# Antibody Fv mutants against a dodecin domain-containing protein

The target is a dodecin domain-containing protein.

Target sequence: MPQKTESFSSRHFSQSNPAGPGQDDVPALLRRVADSIEELGQVWIQDLVLHNEVTADGDWFSVTVYFREESE

Starting Fv, numbered sequentially along each chain: VH: QVQLVQSGAEVKKPGASVKVSCKASGYTFTQRFMNWVRQAPGQGLEWMGEIYPGNGDTYYDEKFQGRVTMTRDTSISTAYMELSRLRSDDTAVYYCARYGYDGGKWSAYWGQGTTVTVSS VL: DIQMTQSPSFLSASVGDRVTITCRASQSINKYLAWYQQKPEKAPKRLIYKASSLLSGVPSRFSGSGSGTEFTLTISSLQPEDFATYYCQQYNSKPRTFGQGTKLEIK

Folding the sequences together gives this model.
């Protein structure tokens, strides 16, 4: 009797602080990213990449979350 | 403040399509998942799927695969849910919802709901 | 799909009572469980996430507990504004699924 084969999809999303005051606030950004990860449910985090873009208004950070989840 | 405003009620015939809009304000639209949930008359809640407006990535409940499309227009901070090949059992109130951590606290925001009636 | 079963389907209680609503998952959902309150003609409100964490602005008389497959929502001292339908929702796996609801009526 054949069994259903599990499949996984690789997905990602990115977040940054709003531009302007507080754009370089890494703790605030990380709290928002943690919130987003919590809402994903049971996933396998593959990578968390912090990027810094230097702008005229200073450092501007973003985080990209790479994850896998079981798909049907 | 955070607000989700949905499009008005729709009456459709079986086989038609409906597209419900959800205009967001008061937060960074592209950086929060948007969910779509429906509720048939007198019934419970049914999750339909989600979109991440920042990159347009979607995930649909399998029961709607092939009939549902979730999109967004980031220039007007608006999410859309389109359901095709409508059947009478698609009659429901359709909600958009956004969850997240705002200003040091957890929050959840729902649109007011859009009634879609499918009848022959 | 993960099935969520609530009990009871209907509950009648008096102001000041302690009430408990139970939610059972068909398989482990760890702590990825939310509770919602819905009043007639209104969108649902999320009360609790991650089984036991209250959302901002939710009265402290609401509490949640549980993990794995068994979860409870407790209202420690029922108030008149608490009559509503309550839903649990798992978000461990996709599709997200809700329990069938518990209608709470106040005597």
């Amino acid at each position: 009797m054949p069994q259903k084969t599990e499949s996984f999809s690789s997905r990602h999303f990115s977040q940054s602080n709003p531009a302007g005051p507080g754009q370089d606030d890494v703790p605030a950004l990380l709290r928002r990213v943690a919130d987003s990860i919590e809402e994903l449910g049971q996933v396998w985090i593959q990578d968390l990449v912090l990027h810094n873009e230097v702008t005229a208004d200073g450092d501007w950070f973003s985080v990209t979350v790479y994850f896998r989840e079981e798909s049907e | 403040q955070v607000q989700l405003v949905q499009s008005g009620a729709e009456v459709k015939k079986p086989g038609a399509s409906v597209k419900v809009s959800c205009k967001a304000s008061g937060y960074t639209f592209t950086q929060r998942f948007m969910n779509w949930v429906r509720q048939a008359p007198g019934q419970g809640l049914e999750w339909m799927g989600e979109i991440y407006p920042g990159n347009g990535d979607t995930y649909y409940d399998e029961k709607f695969q092939g009939r549902v499309t979730m999109t967004r227009d980031t220039s007007i901070s608006t999410a859309y849910m389109e359901l095709s090949r409508l059947r009478s059992d698609d009659t429901a109130v359709y909600y958009c919802a956004r969850y997240g951590y705002d200003g040091g606290k957890w929050s959840a925001y729902w649109g007011q709901g859009t009634t879609v009636t499918v009848s022959s | 799909d993960i099935q969520m079963t609530q009990s009871p389907s209907f509950l009648s209680a008096s102001v000041g009572d302690r009430v408990t609503i139970t939610c059972r998952a068909s398989q482990s959902i760890n702590k990825y469980l939310a509770w919602y309150q819905q009043k007639p003609e209104k969108a649902p409100k999320r009360l609790i996430y991650k089984a036991s964490s209250l959302l901002s602005g939710v009265p402290s008389r609401f509490s949640g507990s549980g993990s794995g497959t068994e979860f409870t929502l407790t209202i420690s001292s029922l108030q008149p504004e608490d009559f509503a339908t309550y839903y649990c929702q798992q978000y461990n796996s996709k599709p997200r699924t809700f329990g069938q609801g518990t209608k709470l009526e106040i005597k």

All structures and binding outcomes here are computed predictions, not measurements.

## 1. Heavy D57A

One would expect heavy D57A to bind more weakly than the starting design, the initial running best. Heavy Asp57, in CDR-H2, forms a salt bridge with target Arg11. Alanine cannot pair with that charge, which probably explains the loss, though the mutant cannot be placed reliably. Aspartate stays.

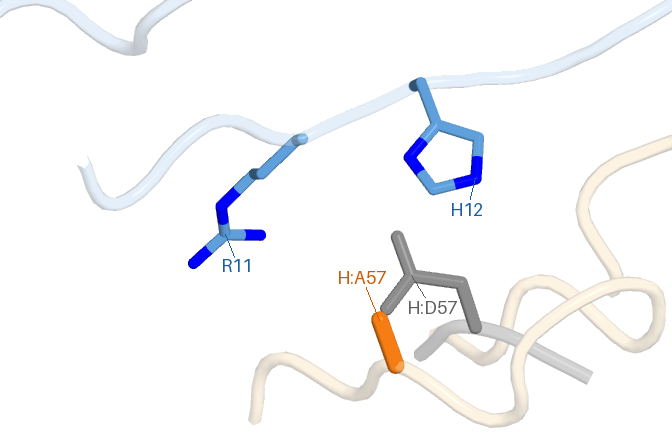
Heavy D57A near target Arg11 and His12, with the old side chain gray, the new one orange and target residues blue. In every panel, a dashed line is a polar contact in that particular model; the description keeps to bonds found in a majority of the models.

## 2. Heavy Y52F

Were the binder to take on heavy Y52F, predicted binding would be essentially unchanged. In CDR-H2, Tyr52 rests against target Phe13 and hydrogen-bonds to the backbone of target Ser14. Phenylalanine keeps only the packing, suggesting that the hydroxyl adds little. The mutation is not kept.

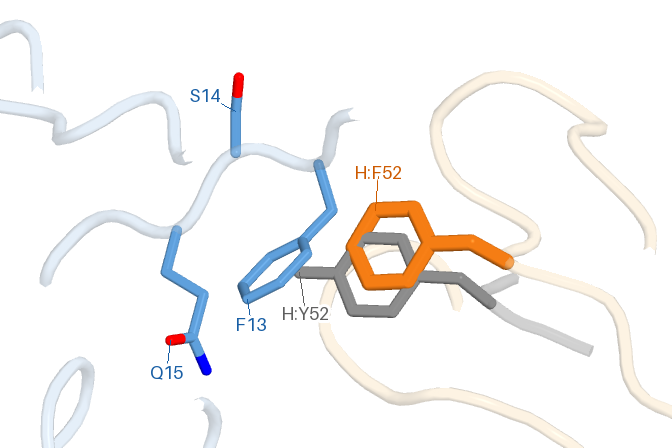
Heavy Y52F beside target Phe13, Ser14 and Gln15.

## 3. Heavy Y52I

Set against the running best, heavy Y52I is a stronger predicted binder. Isoleucine gives up the ring packing and hydrogen bond, and only grazes target Arg11, His12, Phe13 and Phe67. However, heavy Phe33 now reaches target Phe67 and heavy Tyr101 meets target Arg32, so the smaller residue may help the loops settle in this background. Y52I carries forward.

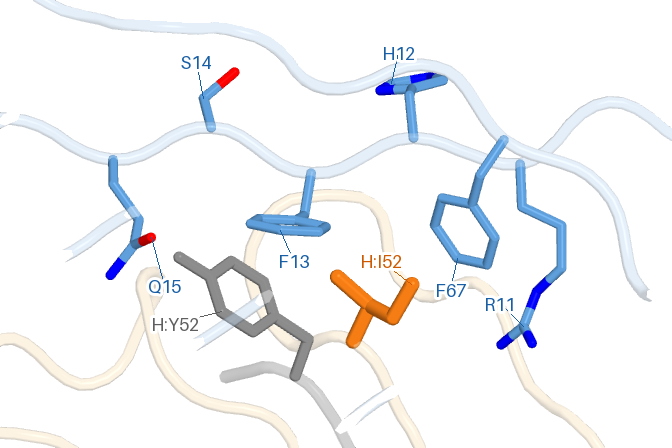
Heavy Y52I with target Arg11 through Gln15 and Phe67.

## 4. Heavy Y59N + heavy Y101P

One would expect heavy Y59N + Y101P to bind far more weakly than the running best. Beforehand, Tyr59 in CDR-H2 lies against target Arg11 and Glu69, and Tyr101 in CDR-H3 against target Arg32 and Asp35. The mutant has no dependable placement. Two rings disappear and proline may distort the loop, but the effects cannot be separated. Both tyrosines stay.

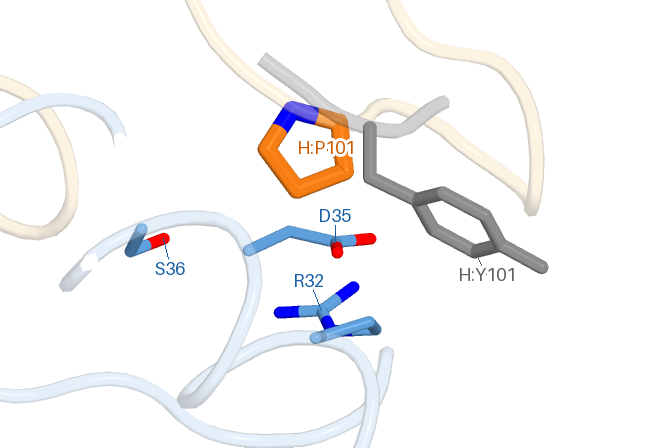
Heavy Y101P near target Arg32, Asp35 and Ser36.

## 5. Heavy A108Y

Adding heavy A108Y would bring a predicted loss of binding. Neither residue at this CDR-H3 position touches the target consistently, but heavy Trp106 loses its packing against target Glu39. The added ring may crowd the nearby tryptophan. The running best is unchanged.

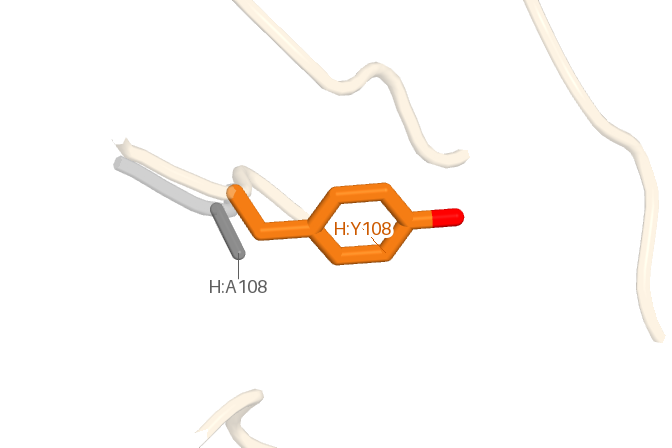
Heavy A108Y, with no target residue near enough to draw.

## 6. Heavy N55D + light Y91N

Heavy N55D + light Y91N is modelled as a much weaker binder than the running best. Asn55 in CDR-H2 sits against target His12 and hydrogen-bonds to it, while Tyr91 in CDR-L3 leans on target Glu39. The mutant's position is uncertain, and the new charge, the missing ring or both could be responsible. Neither mutation is kept.

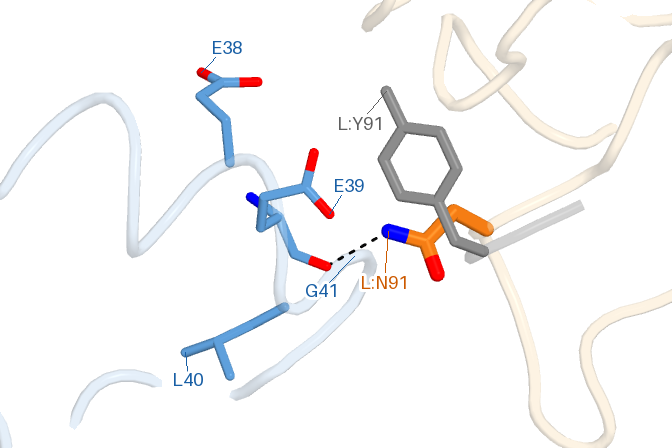
Light Y91N beside target Glu38, Glu39, Leu40 and Gly41.

## 7. Heavy I52Q + heavy D57W

One would expect heavy I52Q + D57W to bind much less tightly than the running best. Glutamine puts a polar group where isoleucine skims target Phe13 and Phe67, and tryptophan removes the charge paired with target Arg11. The second change echoes D57A, but no reliable complex emerges and neither can be blamed alone. Both are dropped.

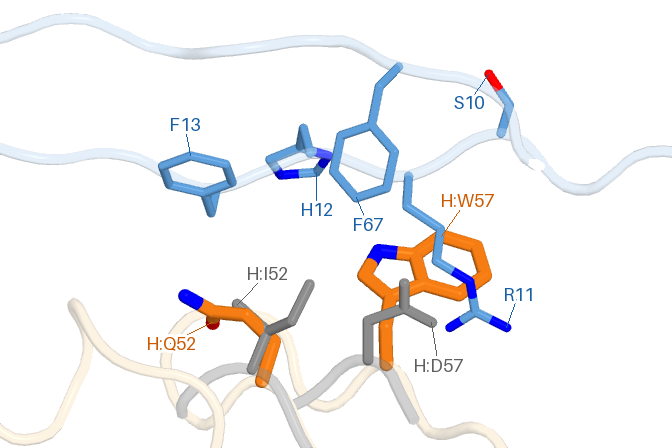
Heavy I52Q + D57W with target Ser10 through Phe13 and Phe67.

## 8. Heavy I52K + light N92Y

Were the binder to adopt heavy I52K + light N92Y, the predicted result would be a large loss of binding. Heavy Ile52 lies near target Arg11 and two phenylalanines, a plausibly poor setting for lysine. Asn92 in CDR-L3 shares a backbone-to-backbone hydrogen bond with target Gln42. The new contacts are unresolved, and this pair isolates neither mutation. Both are set aside.

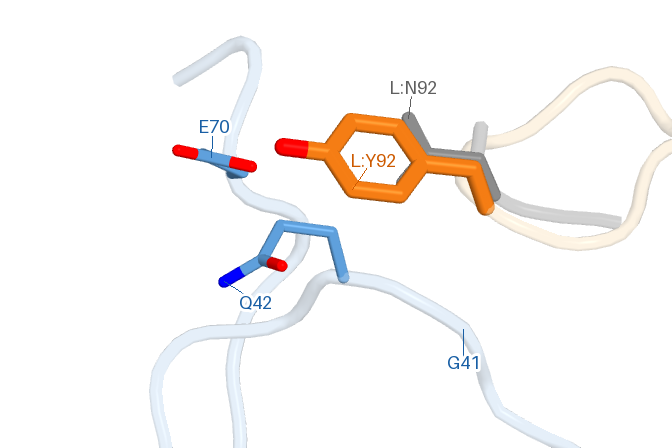
Light N92Y laid onto the earlier design's pose, near target Gly41, Gln42 and Glu70.

## 9. Heavy R32Y + heavy W106N

Against the running best, heavy R32Y + W106N is a stronger predicted binder. In CDR-H1, heavy Arg32 sits close to the like charge of target Arg32; neutral tyrosine just brushes that residue and target Gln15. In CDR-H3, Trp106 packing against target Asp35 and Glu39 gives way to an asparagine hydrogen bond with Asp35.

The backbones of heavy Gln31 and Tyr101 gain hydrogen bonds to target Gln15 and Asp35 respectively, while heavy Tyr99 leaves target Glu39. Relieved repulsion may contribute, but the credit belongs to the pair. Both carry forward.

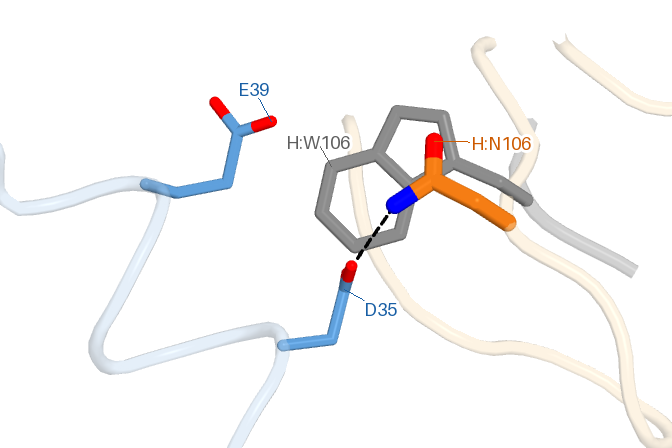
Heavy W106N beside target Asp35 and Glu39.

## 10. Light N92Y

One would expect light N92Y to bind about as tightly as the running best. The backbone bond to target Gln42 survives, and a hydrogen bond to target Glu72 goes. The new ring lies against Gln42 as light Asn30 and Tyr32 lose contact with it, apparently an even trade. This points toward lysine as the problem in mutant 8, although the backgrounds differ. Asparagine stays.

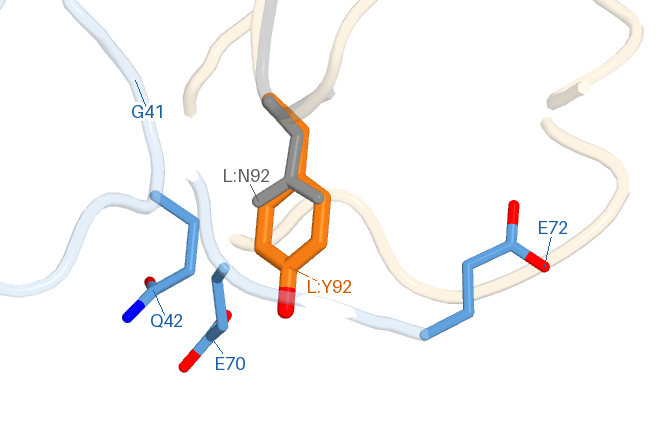
Light N92Y with target Gly41, Gln42, Glu70 and Glu72.

## 11. Heavy Y101W

Introducing heavy Y101W would leave predicted binding about the same. Tyrosine contacts target Arg31, Arg32 and Asp35, with a hydrogen bond from its backbone to Asp35. Tryptophan retains only the Asp35 packing, so the contacts do not readily explain the tie. Tyrosine stays.

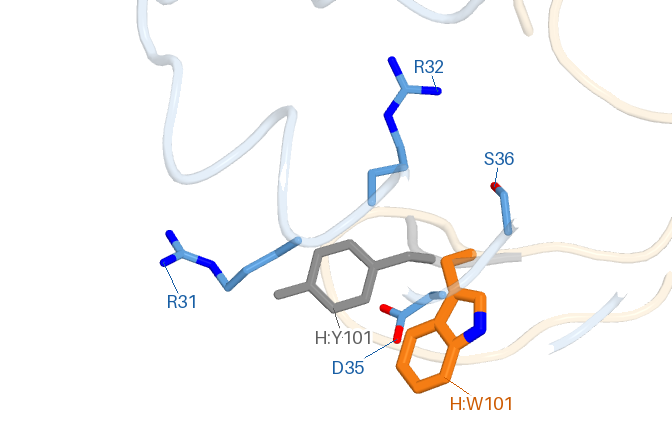
Heavy Y101W near target Arg31, Arg32, Asp35 and Ser36.

## 12. Heavy A108Y

Set against the current running best, heavy A108Y is modelled as a stronger binder. Unlike alanine, tyrosine just reaches target Glu39. Heavy Tyr32 gains a hydrogen bond to target Arg32 and heavy Tyr99 returns to Glu39, while heavy Tyr101 and Asn106 lose their hydrogen bonds to target Asp35. The reversal from mutant 5 suggests that replacing Trp106 makes room for the ring, though heavy position 32 also differs. A108Y carries forward.

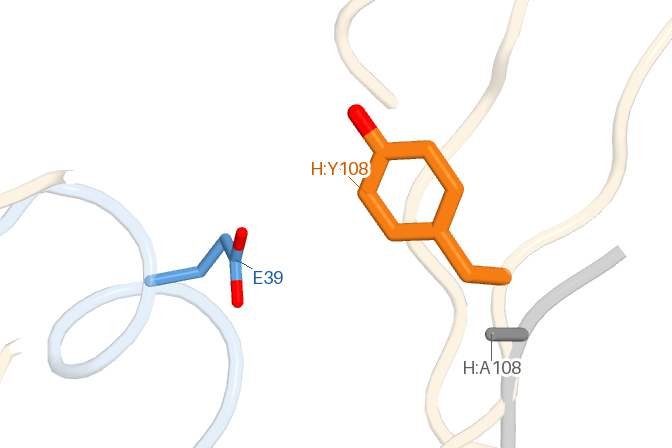
Heavy A108Y beside target Glu39.

## 13. Heavy I52Y

One would expect the heavy I52Y reversion to bind about as well as the running best. Isoleucine's glancing contacts give way to packing against target Phe13 and a hydrogen bond to the Ser14 backbone, while heavy Asn55 no longer rests against target His12. Isoleucine's earlier advantage thus appears to depend on the background. Isoleucine stays.

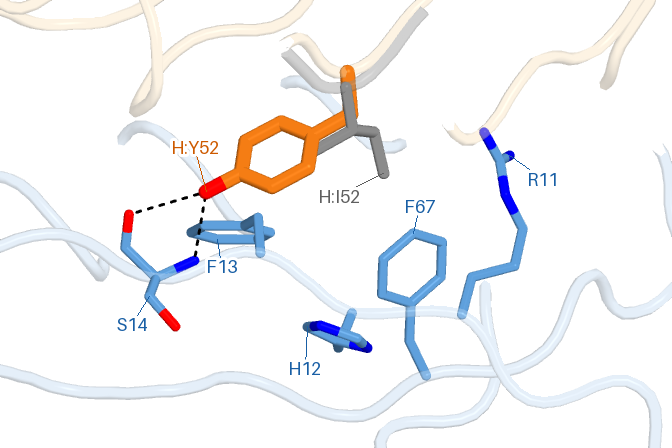
Heavy I52Y with target Arg11 through Ser14 and Phe67.

## 14. Heavy F33Y

Were the binder to take on heavy F33Y, predicted binding would fall sharply. Phe33 in CDR-H1 nestles among target Phe13, Leu40 and Phe67, and tyrosine loses the Phe67 contact. Its hydroxyl is probably costly to bury in this hydrophobic patch. Phenylalanine stays.

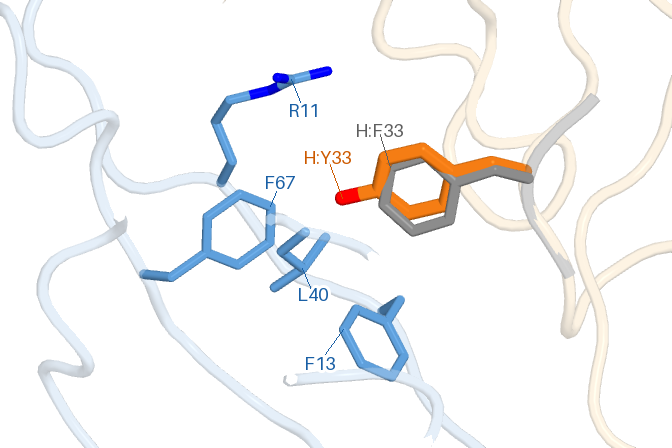
Heavy F33Y among target Arg11, Phe13, Leu40 and Phe67.

## 15. Heavy I52V

Heavy I52V is a weaker predicted binder than the running best. Valine still skims target Arg11, His12 and Phe13 but misses Phe67, and heavy Tyr59 comes away from target Arg11 and Glu69. Since isoleucine and tyrosine both serve here, valine may be too small. The mutation is dropped.

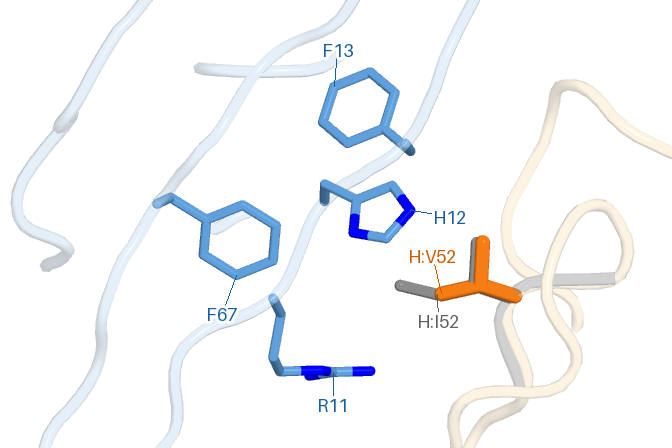
Heavy I52V near target Arg11, His12, Phe13 and Phe67.

## The final design and the target's preferences

The overall best is mutant 12, carrying heavy R32Y + Y52I + W106N + A108Y. It is predicted to bind far better than the start, with moderate confidence in its modelled interface.

Final sequence: VH: QVQLVQSGAEVKKPGASVKVSCKASGYTFTQYFMNWVRQAPGQGLEWMGEIIPGNGDTYYDEKFQGRVTMTRDTSISTAYMELSRLRSDDTAVYYCARYGYDGGKNSYYWGQGTTVTVSS VL: DIQMTQSPSFLSASVGDRVTITCRASQSINKYLAWYQQKPEKAPKRLIYKASSLLSGVPSRFSGSGSGTEFTLTISSLQPEDFATYYCQQYNSKPRTFGQGTKLEIK

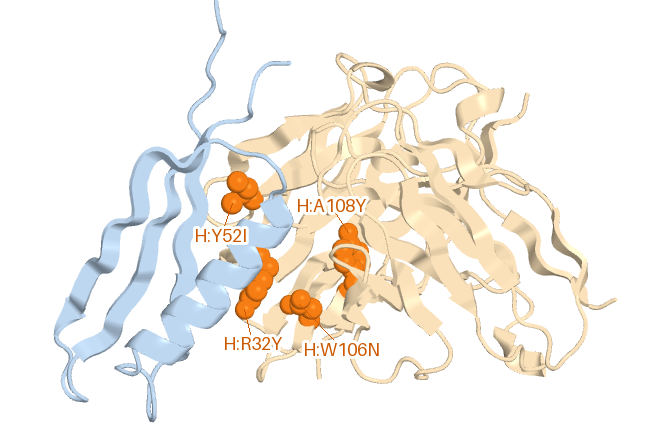
The whole final complex, with the target pale blue, the binder pale orange and side chains that differ from the start as orange spheres.

The predictions favor phenylalanine at heavy 33 against target Phe13, Leu40 and Phe67, with isoleucine or an aromatic ring at heavy 52. They favor acidic partners for target Arg11, supplied by heavy Asp57 and the untested Glu50. Heavy Asn55, heavy Tyr59 and light Tyr91 look worth keeping, though each is changed only within a pair.

Along the target helix, the predictions favor an aromatic at heavy 101 and the combination of heavy Tyr32, Asn106 and Tyr108. In the model, light Arg46 and Lys50, both untested, pair with target Glu39 and Glu38. Light 92 holds target Gln42 through its backbone and accepts asparagine or tyrosine.

The predictions argue against a hydroxyl at heavy 33, losing the acid at heavy 57, valine or probably lysine at heavy 52, and adding heavy Tyr108 while heavy Arg32 and Trp106 remain.